Antibody variants against a RelE/StbE toxin

The target is the bacterial addiction module toxin RelE/StbE.

Target sequence: MELEWSTFAMADRETIFDYIEAESPQNAVLVDDRIETQIEMLVQFPESGRQGRVEGTRELVVELTPFIVAYRIEVDCVRILRVLNGAQQWPDVMPEDSAT

Starting antibody Fv, numbered sequentially along each chain: VH: QVQLVQSGAEVKKPGSSVKVSCKASGGNFSKFIISWVRQAPGQGLEYLGEVFQFFDIINYNKKFKGRVTITADKSTSTAYMELSSLRSEDTAVYYCARSLPFFGYDYDNFAYWGQGTMVTVSS VL: DVVMTQSPLSLPVTLGQPASISCRSSQSIYESYGDSYLNWFQQRPGQSPRRLIYKVSNRDSGVPDRFSGSGSGTDFTLKISRVEAEDVGVYYCMQGLNGPYTFGQGTKLEIK

Predicted structure:
Amino acid sequence: MELEWSTFAMADRETIFDYIEAESPQNAVLVDDRIETQIEMLVQFPESGRQGRVEGTRELVVELTPFIVAYRIEVDCVRILRVLNGAQQWPDVMPEDSAT
Amino acid sequence: QVQLVQSGAEVKKPGSSVKVSCKASGGNFSKFIISWVRQAPGQGLEYLGEVFQFFDIINYNKKFKGRVTITADKSTSTAYMELSSLRSEDTAVYYCARSLPFFGYDYDNFAYWGQGTMVTVSS
Amino acid sequence: DVVMTQSPLSLPVTLGQPASISCRSSQSIYESYGDSYLNWFQQRPGQSPRRLIYKVSNRDSGVPDRFSGSGSGTDFTLKISRVEAEDVGVYYCMQGLNGPYTFGQGTKLEIK
Repeated sequence: MELEWSTFAMADRETIFDYIEAESPQNAVLVDDRIETQIEMLVQFPESGRQGRVEGTRELVVELTPFIVAYRIEVDCVRILRVLNGAQQWPDVMPEDSAT
Repeated sequence: QVQLVQSGAEVKKPGSSVKVSCKASGGNFSKFIISWVRQAPGQGLEYLGEVFQFFDIINYNKKFKGRVTITADKSTSTAYMELSSLRSEDTAVYYCARSLPFFGYDYDNFAYWGQGTMVTVSS
Repeated sequence: DVVMTQSPLSLPVTLGQPASISCRSSQSIYESYGDSYLNWFQQRPGQSPRRLIYKVSNRDSGVPDRFSGSGSGTDFTLKISRVEAEDVGVYYCMQGLNGPYTFGQGTKLEIK
């Protein structure tokens, strides 16, 4: 089981990093490490997230951050769809819904 | 202006490996996505995978899983693609291309291409 | 994987006449925030691919205005209003939304 990152999840992660870095480079690294570490655990424990608010997806709450990872379990990978602030309005349809 | 310069042509035997380099200049290499595409003689374009160095993200085309290794070296602004267990059907020109992540302005998807590296696999 | 299907695969055109190339995706590549990540590339004989059009209809810098792109959902078109000799080559569509990124088979444009 491997990780695959959607284009949107890569952009989300960069946006989060750059936003925090503007105030605190140290906190940007800390938050990003928490996101990365907890996403990496999905390779071993893909069902550890809750059922997502978008059909066919799951959600991982990134502990000690305000962020939630939307992902999908596929036959041979965990696909990271988005990394969003939990207070944000979520999209009705995830990117790459039809890719695999 | 972004430029991508690839390593030279290679002739390889079946069962061996090849490692193609792609050196980037211009812009912030750590924030680039470097993608790899190949083209067999007389054939179309086929995506192999990509690396986003800043977050150590690597995406592979599942078709090549287990044979392709994509890496990057920030200190030399160089990305690498290694293909192992070579077969004659791996004979192709291998290209690198630069993308940027999608974020409202991500219209640089495959905007810049290297010159290509011919890899010939012959017995 | 999203399959990109081009037609025609071979396109002989009289110099100065229009040309049209179709690209169809096996699944919608429309992103719900209003963009489709459909690119067009030109590969002249002996050269690397060159991007012409990104996100359906946006011309890259230095691309002549005789090239235009259109379409939505699953159906996309590249048009050349008046074919010139330097337009000879192979044209590819590519979807850049859903990994793995995939290309059409290519359309070889030749002058009759």

All structures and changes in binding described here come from computation, not experiment.

Round 1. The starting antibody is the first template. Its heavy-chain F103 rests on target T15, and its light-chain L97 on target F8. What follows from F to S at heavy-chain position 103 together with L to D at light-chain position 97?

Result: The variant ranks about the same, so the template stays. S103 has no stable contact and D97 only grazes F8, but the antibody shifts and light-chain Y33 meets target V54 and T57. These new contacts may offset the lost packing.

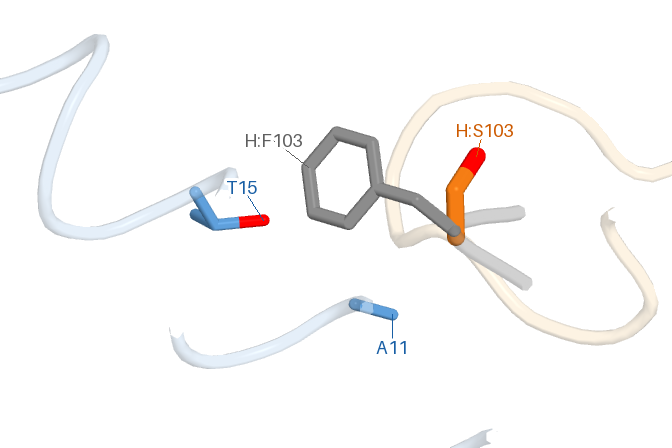
F to S at heavy-chain position 103 near target A11 and T15, with the old side chain gray, the new one orange and target residues blue. Throughout, dashed lines are the polar contacts of just the one model drawn; the text counts only contacts that most of the models share.

Round 2. Heavy-chain F54 lies against target F17. What does F to K at position 54 do?

Result: It gives a predicted gain and becomes the template. K54 still touches F17, and adds packing with target E14 and salt bridges to E14 and D18. Lysine probably suits this helix because its carbon chain can pack while its charged tip pairs with the acids.

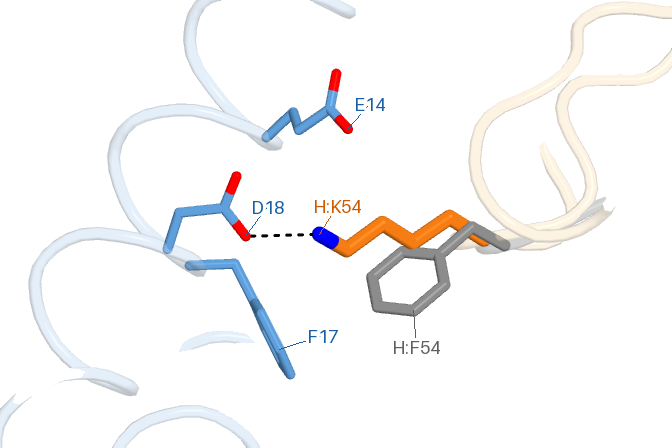
F to K at heavy-chain position 54, with target E14, F17 and D18.

Round 3. Heavy-chain K54 bridges target E14 and D18, while heavy-chain I58 just brushes target L3. How do K to R at position 54 and I to N at position 58 fare together?

Result: The pair ranks better, and both enter the template. R54 keeps the salt bridges but leaves target F17, and N58 stays marginal. Light-chain Y33 gains target P91, while light-chain N98 loses target E96. Arginine's broad charged group may span the acids better, though this round cannot separate the mutations.

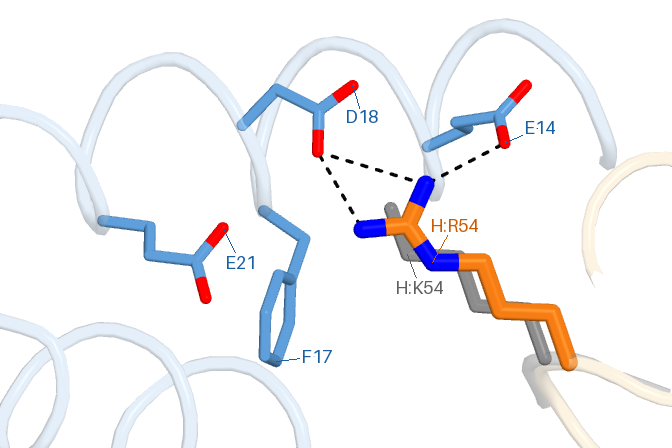
K to R at heavy-chain position 54, with target E14, F17, D18 and E21.

Round 4. Heavy-chain R54 pairs with target E14 and D18. What is the effect of R to Y at position 54?

Result: The variant is far less likely to bind, by the model, and is dropped. No reliable pose emerges, so its contacts are unknown. Loss of the positive charge is the likely cause.

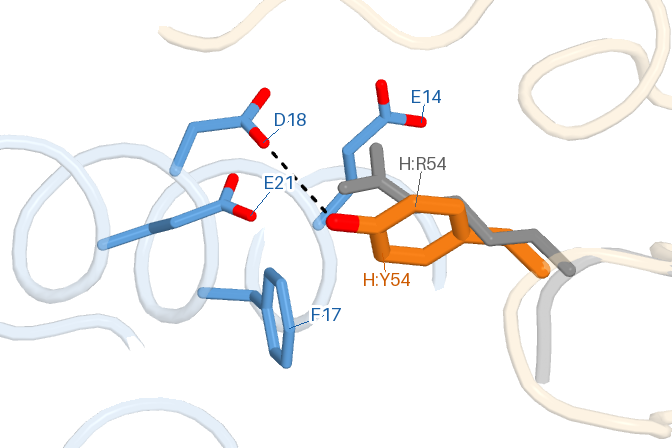
R to Y at heavy-chain position 54, with target E14, F17, D18 and E21.

Round 5. Heavy-chain F52 sits on target M10, and light-chain S32 touches target V93 and hydrogen-bonds to its backbone. What about F to L at heavy-chain position 52 with S to G at light-chain position 32?

Result: The predicted loss is large, and the template stands. The model cannot place this antibody with confidence. Leucine may cover M10 less well, and glycine lacks serine's hydroxyl, so either mutation could be responsible.

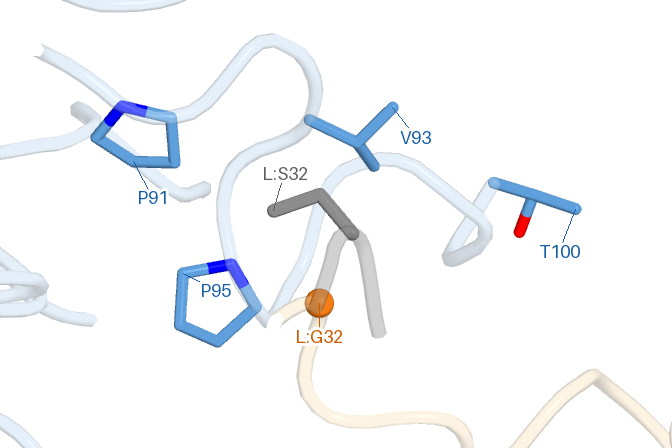
S to G at light-chain position 32, with target P91, V93, P95 and T100.

Round 6. The backbone of light-chain G99 hydrogen-bonds to target R79. How does G to A at position 99 compare with the template?

Result: It ranks worse and is set aside. A99 scarcely reaches R79, heavy-chain N59 loses target E4, and heavy-chain K31 loses its salt bridge to target E14. The added methyl may disfavor the loop shape needed for the hydrogen bond.

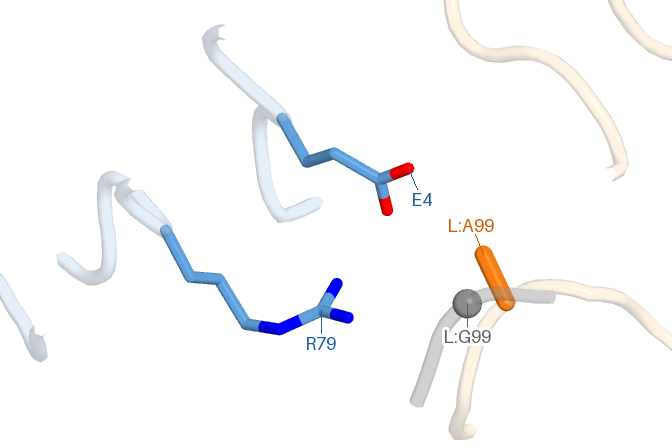
G to A at light-chain position 99, with target E4 and R79.

Round 7. Heavy-chain F55 nestles among target R13, E14, F17 and D32. What comes of F to Q at position 55?

Result: The variant is expected to be a much weaker binder, so F55 stays. In a shifted pose, Q55 hydrogen-bonds to E14 and the backbone of target M10 and still touches R13, but loses F17 and D32. Polar bonds apparently cannot replace a ring packed against this helical surface.

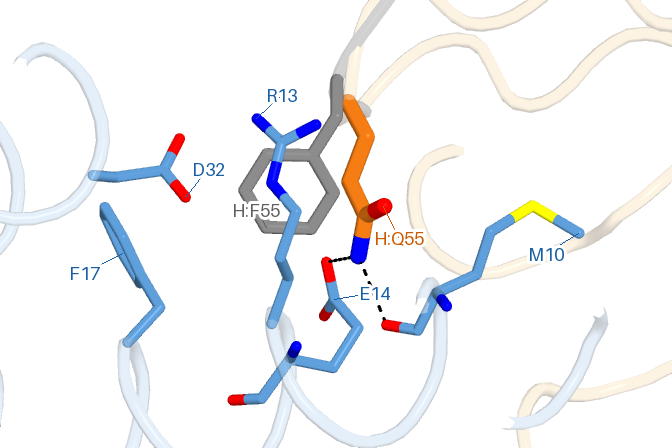
F to Q at heavy-chain position 55, with target M10, R13, E14, F17 and D32.

Round 8. Given the salt bridges from heavy-chain R54 to target E14 and D18, what does R to H at position 54 do?

Result: It is predicted to diminish binding and is not kept. The antibody moves, and H54 hydrogen-bonds to E14 and touches target F17 without forming either salt bridge. Mostly neutral, histidine probably replaces only part of arginine's attraction to the acids.

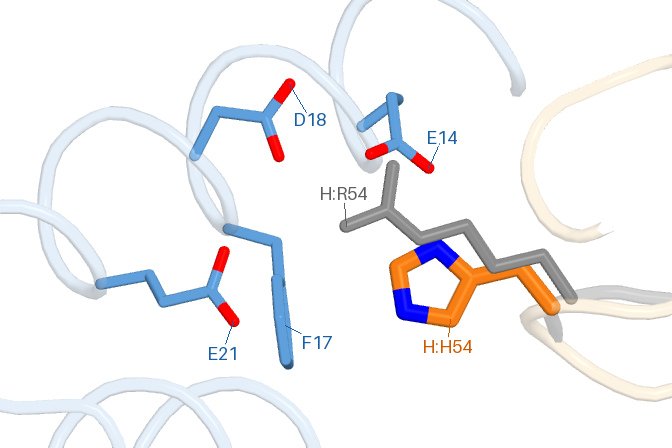
R to H at heavy-chain position 54, with target E14, F17, D18 and E21.

Round 9. Heavy-chain N58 makes glancing contact with target L3. What happens with N to I at position 58, restoring the starting residue?

Result: Predicted binding is essentially unchanged, and the template keeps N58. I58 is equally peripheral. This suggests that the gain in round 3 comes mainly from arginine.

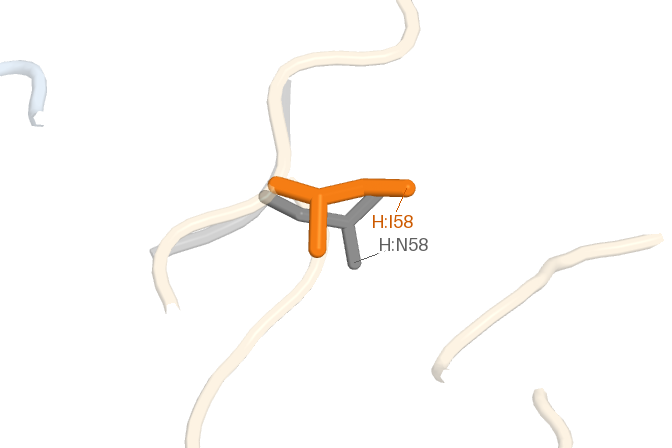
N to I at heavy-chain position 58, with no target residue near enough to draw.

Round 10. Heavy-chain N59 touches target E4 and hydrogen-bonds to the backbone of target W5, while light-chain Y37 lies on target F8. How do N to Y at heavy-chain position 59 and Y to A at light-chain position 37 fare?

Result: They rank far worse, yield no trustworthy pose and are discarded. Tyrosine may be too bulky beside the target strand, and alanine too short to reach F8, but their effects cannot be separated.

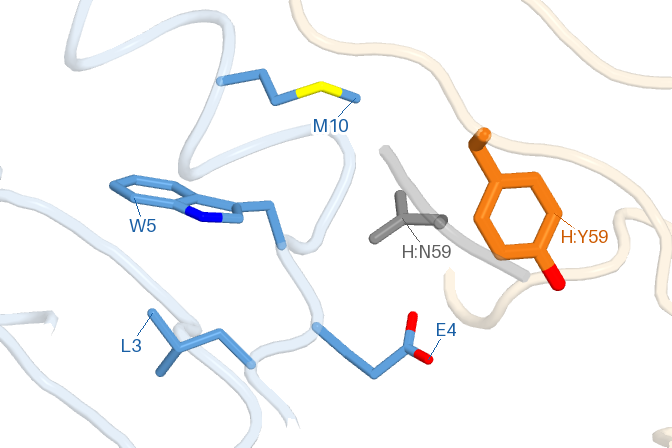
N to Y at heavy-chain position 59, with target L3, E4, W5 and M10.

Round 11. Heavy-chain I57 fits against target W5 and M10, while light-chain Q27 has no lasting target contact. What follows from I to W at heavy-chain position 57 with Q to Y at light-chain position 27?

Result: A large predicted loss leaves the template as it is. No dependable structure emerges. Crowding by tryptophan seems the likelier cause, since position 57 is in the interface, but neither mutation is tested alone.

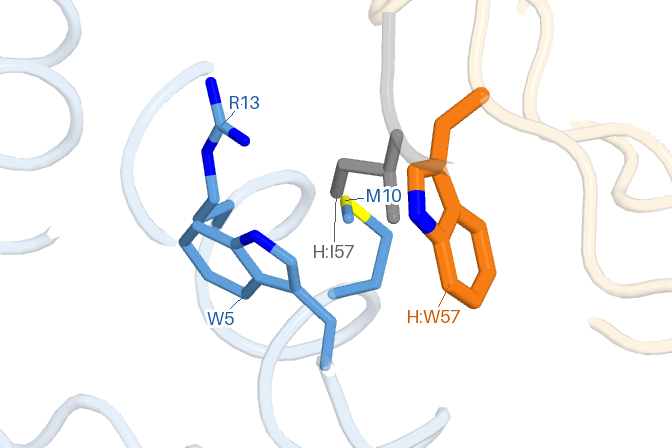
I to W at heavy-chain position 57, with target W5, M10 and R13.

Round 12. Heavy-chain R54 still engages target E14 and D18. What does R to F at position 54, a return to the starting residue, do?

Result: By the model, this antibody is much less likely to bind, so R54 remains. F54 regains target F17 but forms no salt bridges, and the pose shifts, taking light-chain S32 off target V93. Together with the lysine, tyrosine and histidine variants, this suggests that charge matters more here than aromatic packing.

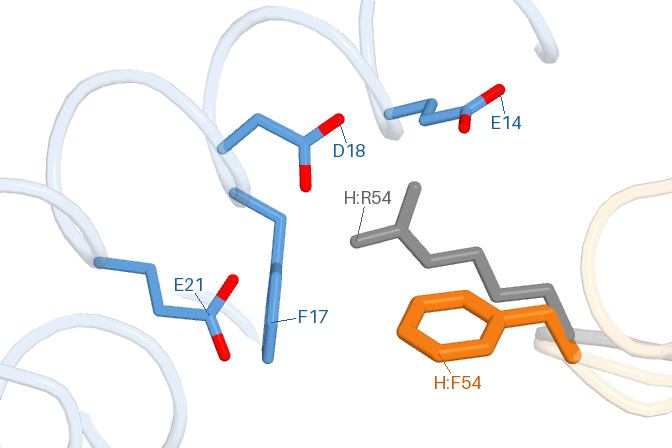
R to F at heavy-chain position 54, with target E14, F17, D18 and E21.

Round 13. In the current template, heavy-chain F103 has no consistent target contact. What does F to S at position 103 do alone?

Result: It is predicted to boost binding and joins the template. S103 only skims target A11, but the backbone of heavy-chain F102 gains a hydrogen bond to target T7, and light-chain N98 meets target E96. Removing an idle ring may let the loop settle. The lack of gain in round 1 could reflect either the accompanying mutation or the different template.

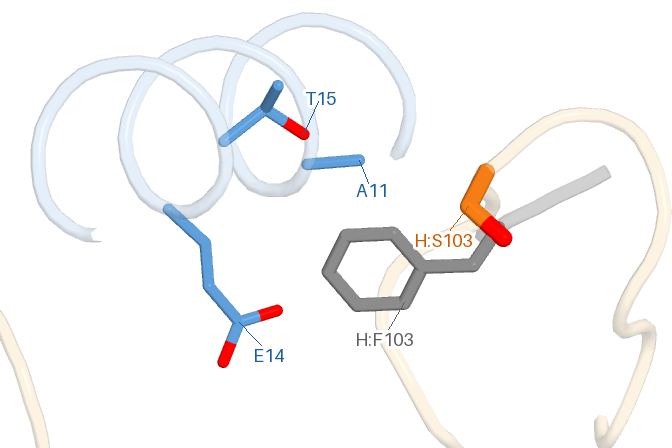
F to S at heavy-chain position 103, with target A11, E14 and T15.

Round 14. Heavy-chain N59 contacts target E4 and W5, and light-chain G99 bonds through its backbone to target R79. What about N to Y at heavy-chain position 59 with G to N at light-chain position 99?

Result: The variant is expected to be a far weaker binder and is dropped. Its pose is too uncertain to interpret. Either mutation could disrupt a hydrogen bond to a target strand.

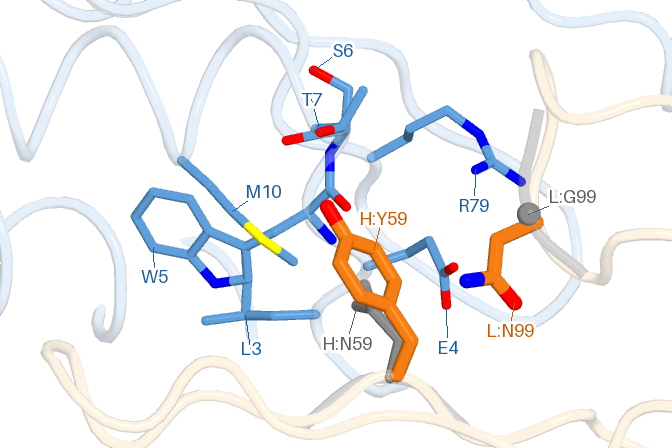
N to Y at heavy-chain position 59 and G to N at light-chain position 99, laid onto the template's pose near target E4, W5 and R79.

Round 15. Heavy-chain L100 hardly reaches target T7. What is the effect of L to Y at position 100?

Result: It ranks worse, so L100 stays. Y100 likewise only grazes T7, and light-chain N98 loses target E96. The contacts at position 100 do not explain the loss.

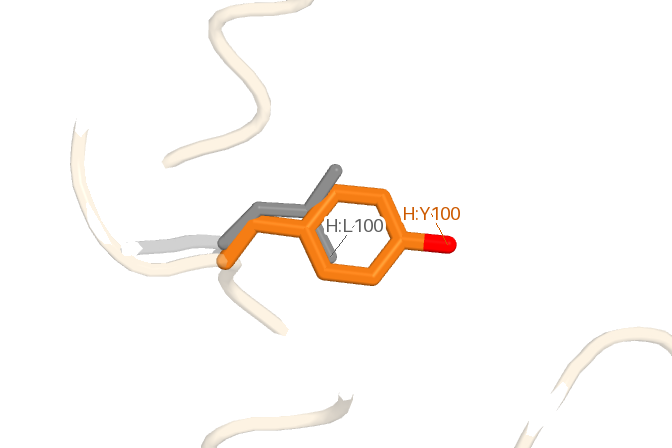
L to Y at heavy-chain position 100, with no target residue near enough to draw.

The best design overall comes from round 13 and ranks far better than the start, with a confidently predicted interface. Its mutations are all in the heavy chain: F to R at position 54, I to N at position 58 and F to S at position 103.

Final sequence: VH: QVQLVQSGAEVKKPGSSVKVSCKASGGNFSKFIISWVRQAPGQGLEYLGEVFQRFDINNYNKKFKGRVTITADKSTSTAYMELSSLRSEDTAVYYCARSLPFSGYDYDNFAYWGQGTMVTVSS VL: DVVMTQSPLSLPVTLGQPASISCRSSQSIYESYGDSYLNWFQQRPGQSPRRLIYKVSNRDSGVPDRFSGSGSGTDFTLKISRVEAEDVGVYYCMQGLNGPYTFGQGTKLEIK

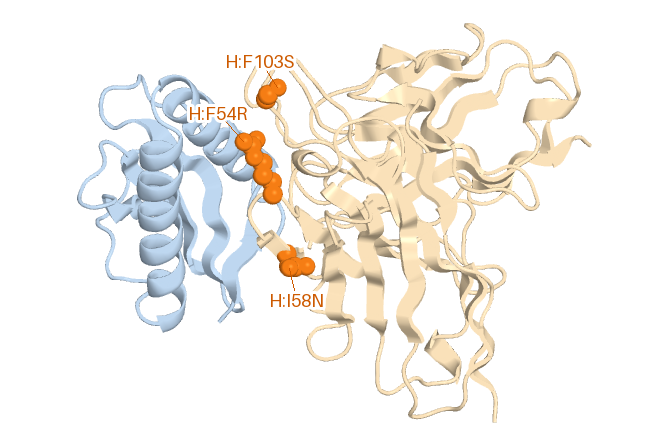
The final complex, with the target pale blue, the antibody pale orange and side chains that differ from the start as orange spheres.

The predictions favor a positive side chain, preferably arginine, at heavy-chain position 54, facing target E14 and D18. Beside it they favor phenylalanine at 55, packed against target R13, E14, F17 and D32. Small serine is preferred to phenylalanine at heavy-chain position 103, while position 58 accepts asparagine or isoleucine. Light-chain position 99 favors glycine, whose backbone bonds to target R79.

The modelled interface also rests on hydrophobic heavy-chain F52 and I57 at target M10, heavy-chain F102 and light-chain Y37 and L97 at target F8, and compact, polar heavy-chain N59 at the target W5 backbone, though none of these is mutated alone. The predictions argue against aromatic residues at heavy-chain position 54, glutamine at 55, tyrosine at 100, and added bulk where the antibody hydrogen-bonds to the target's strands.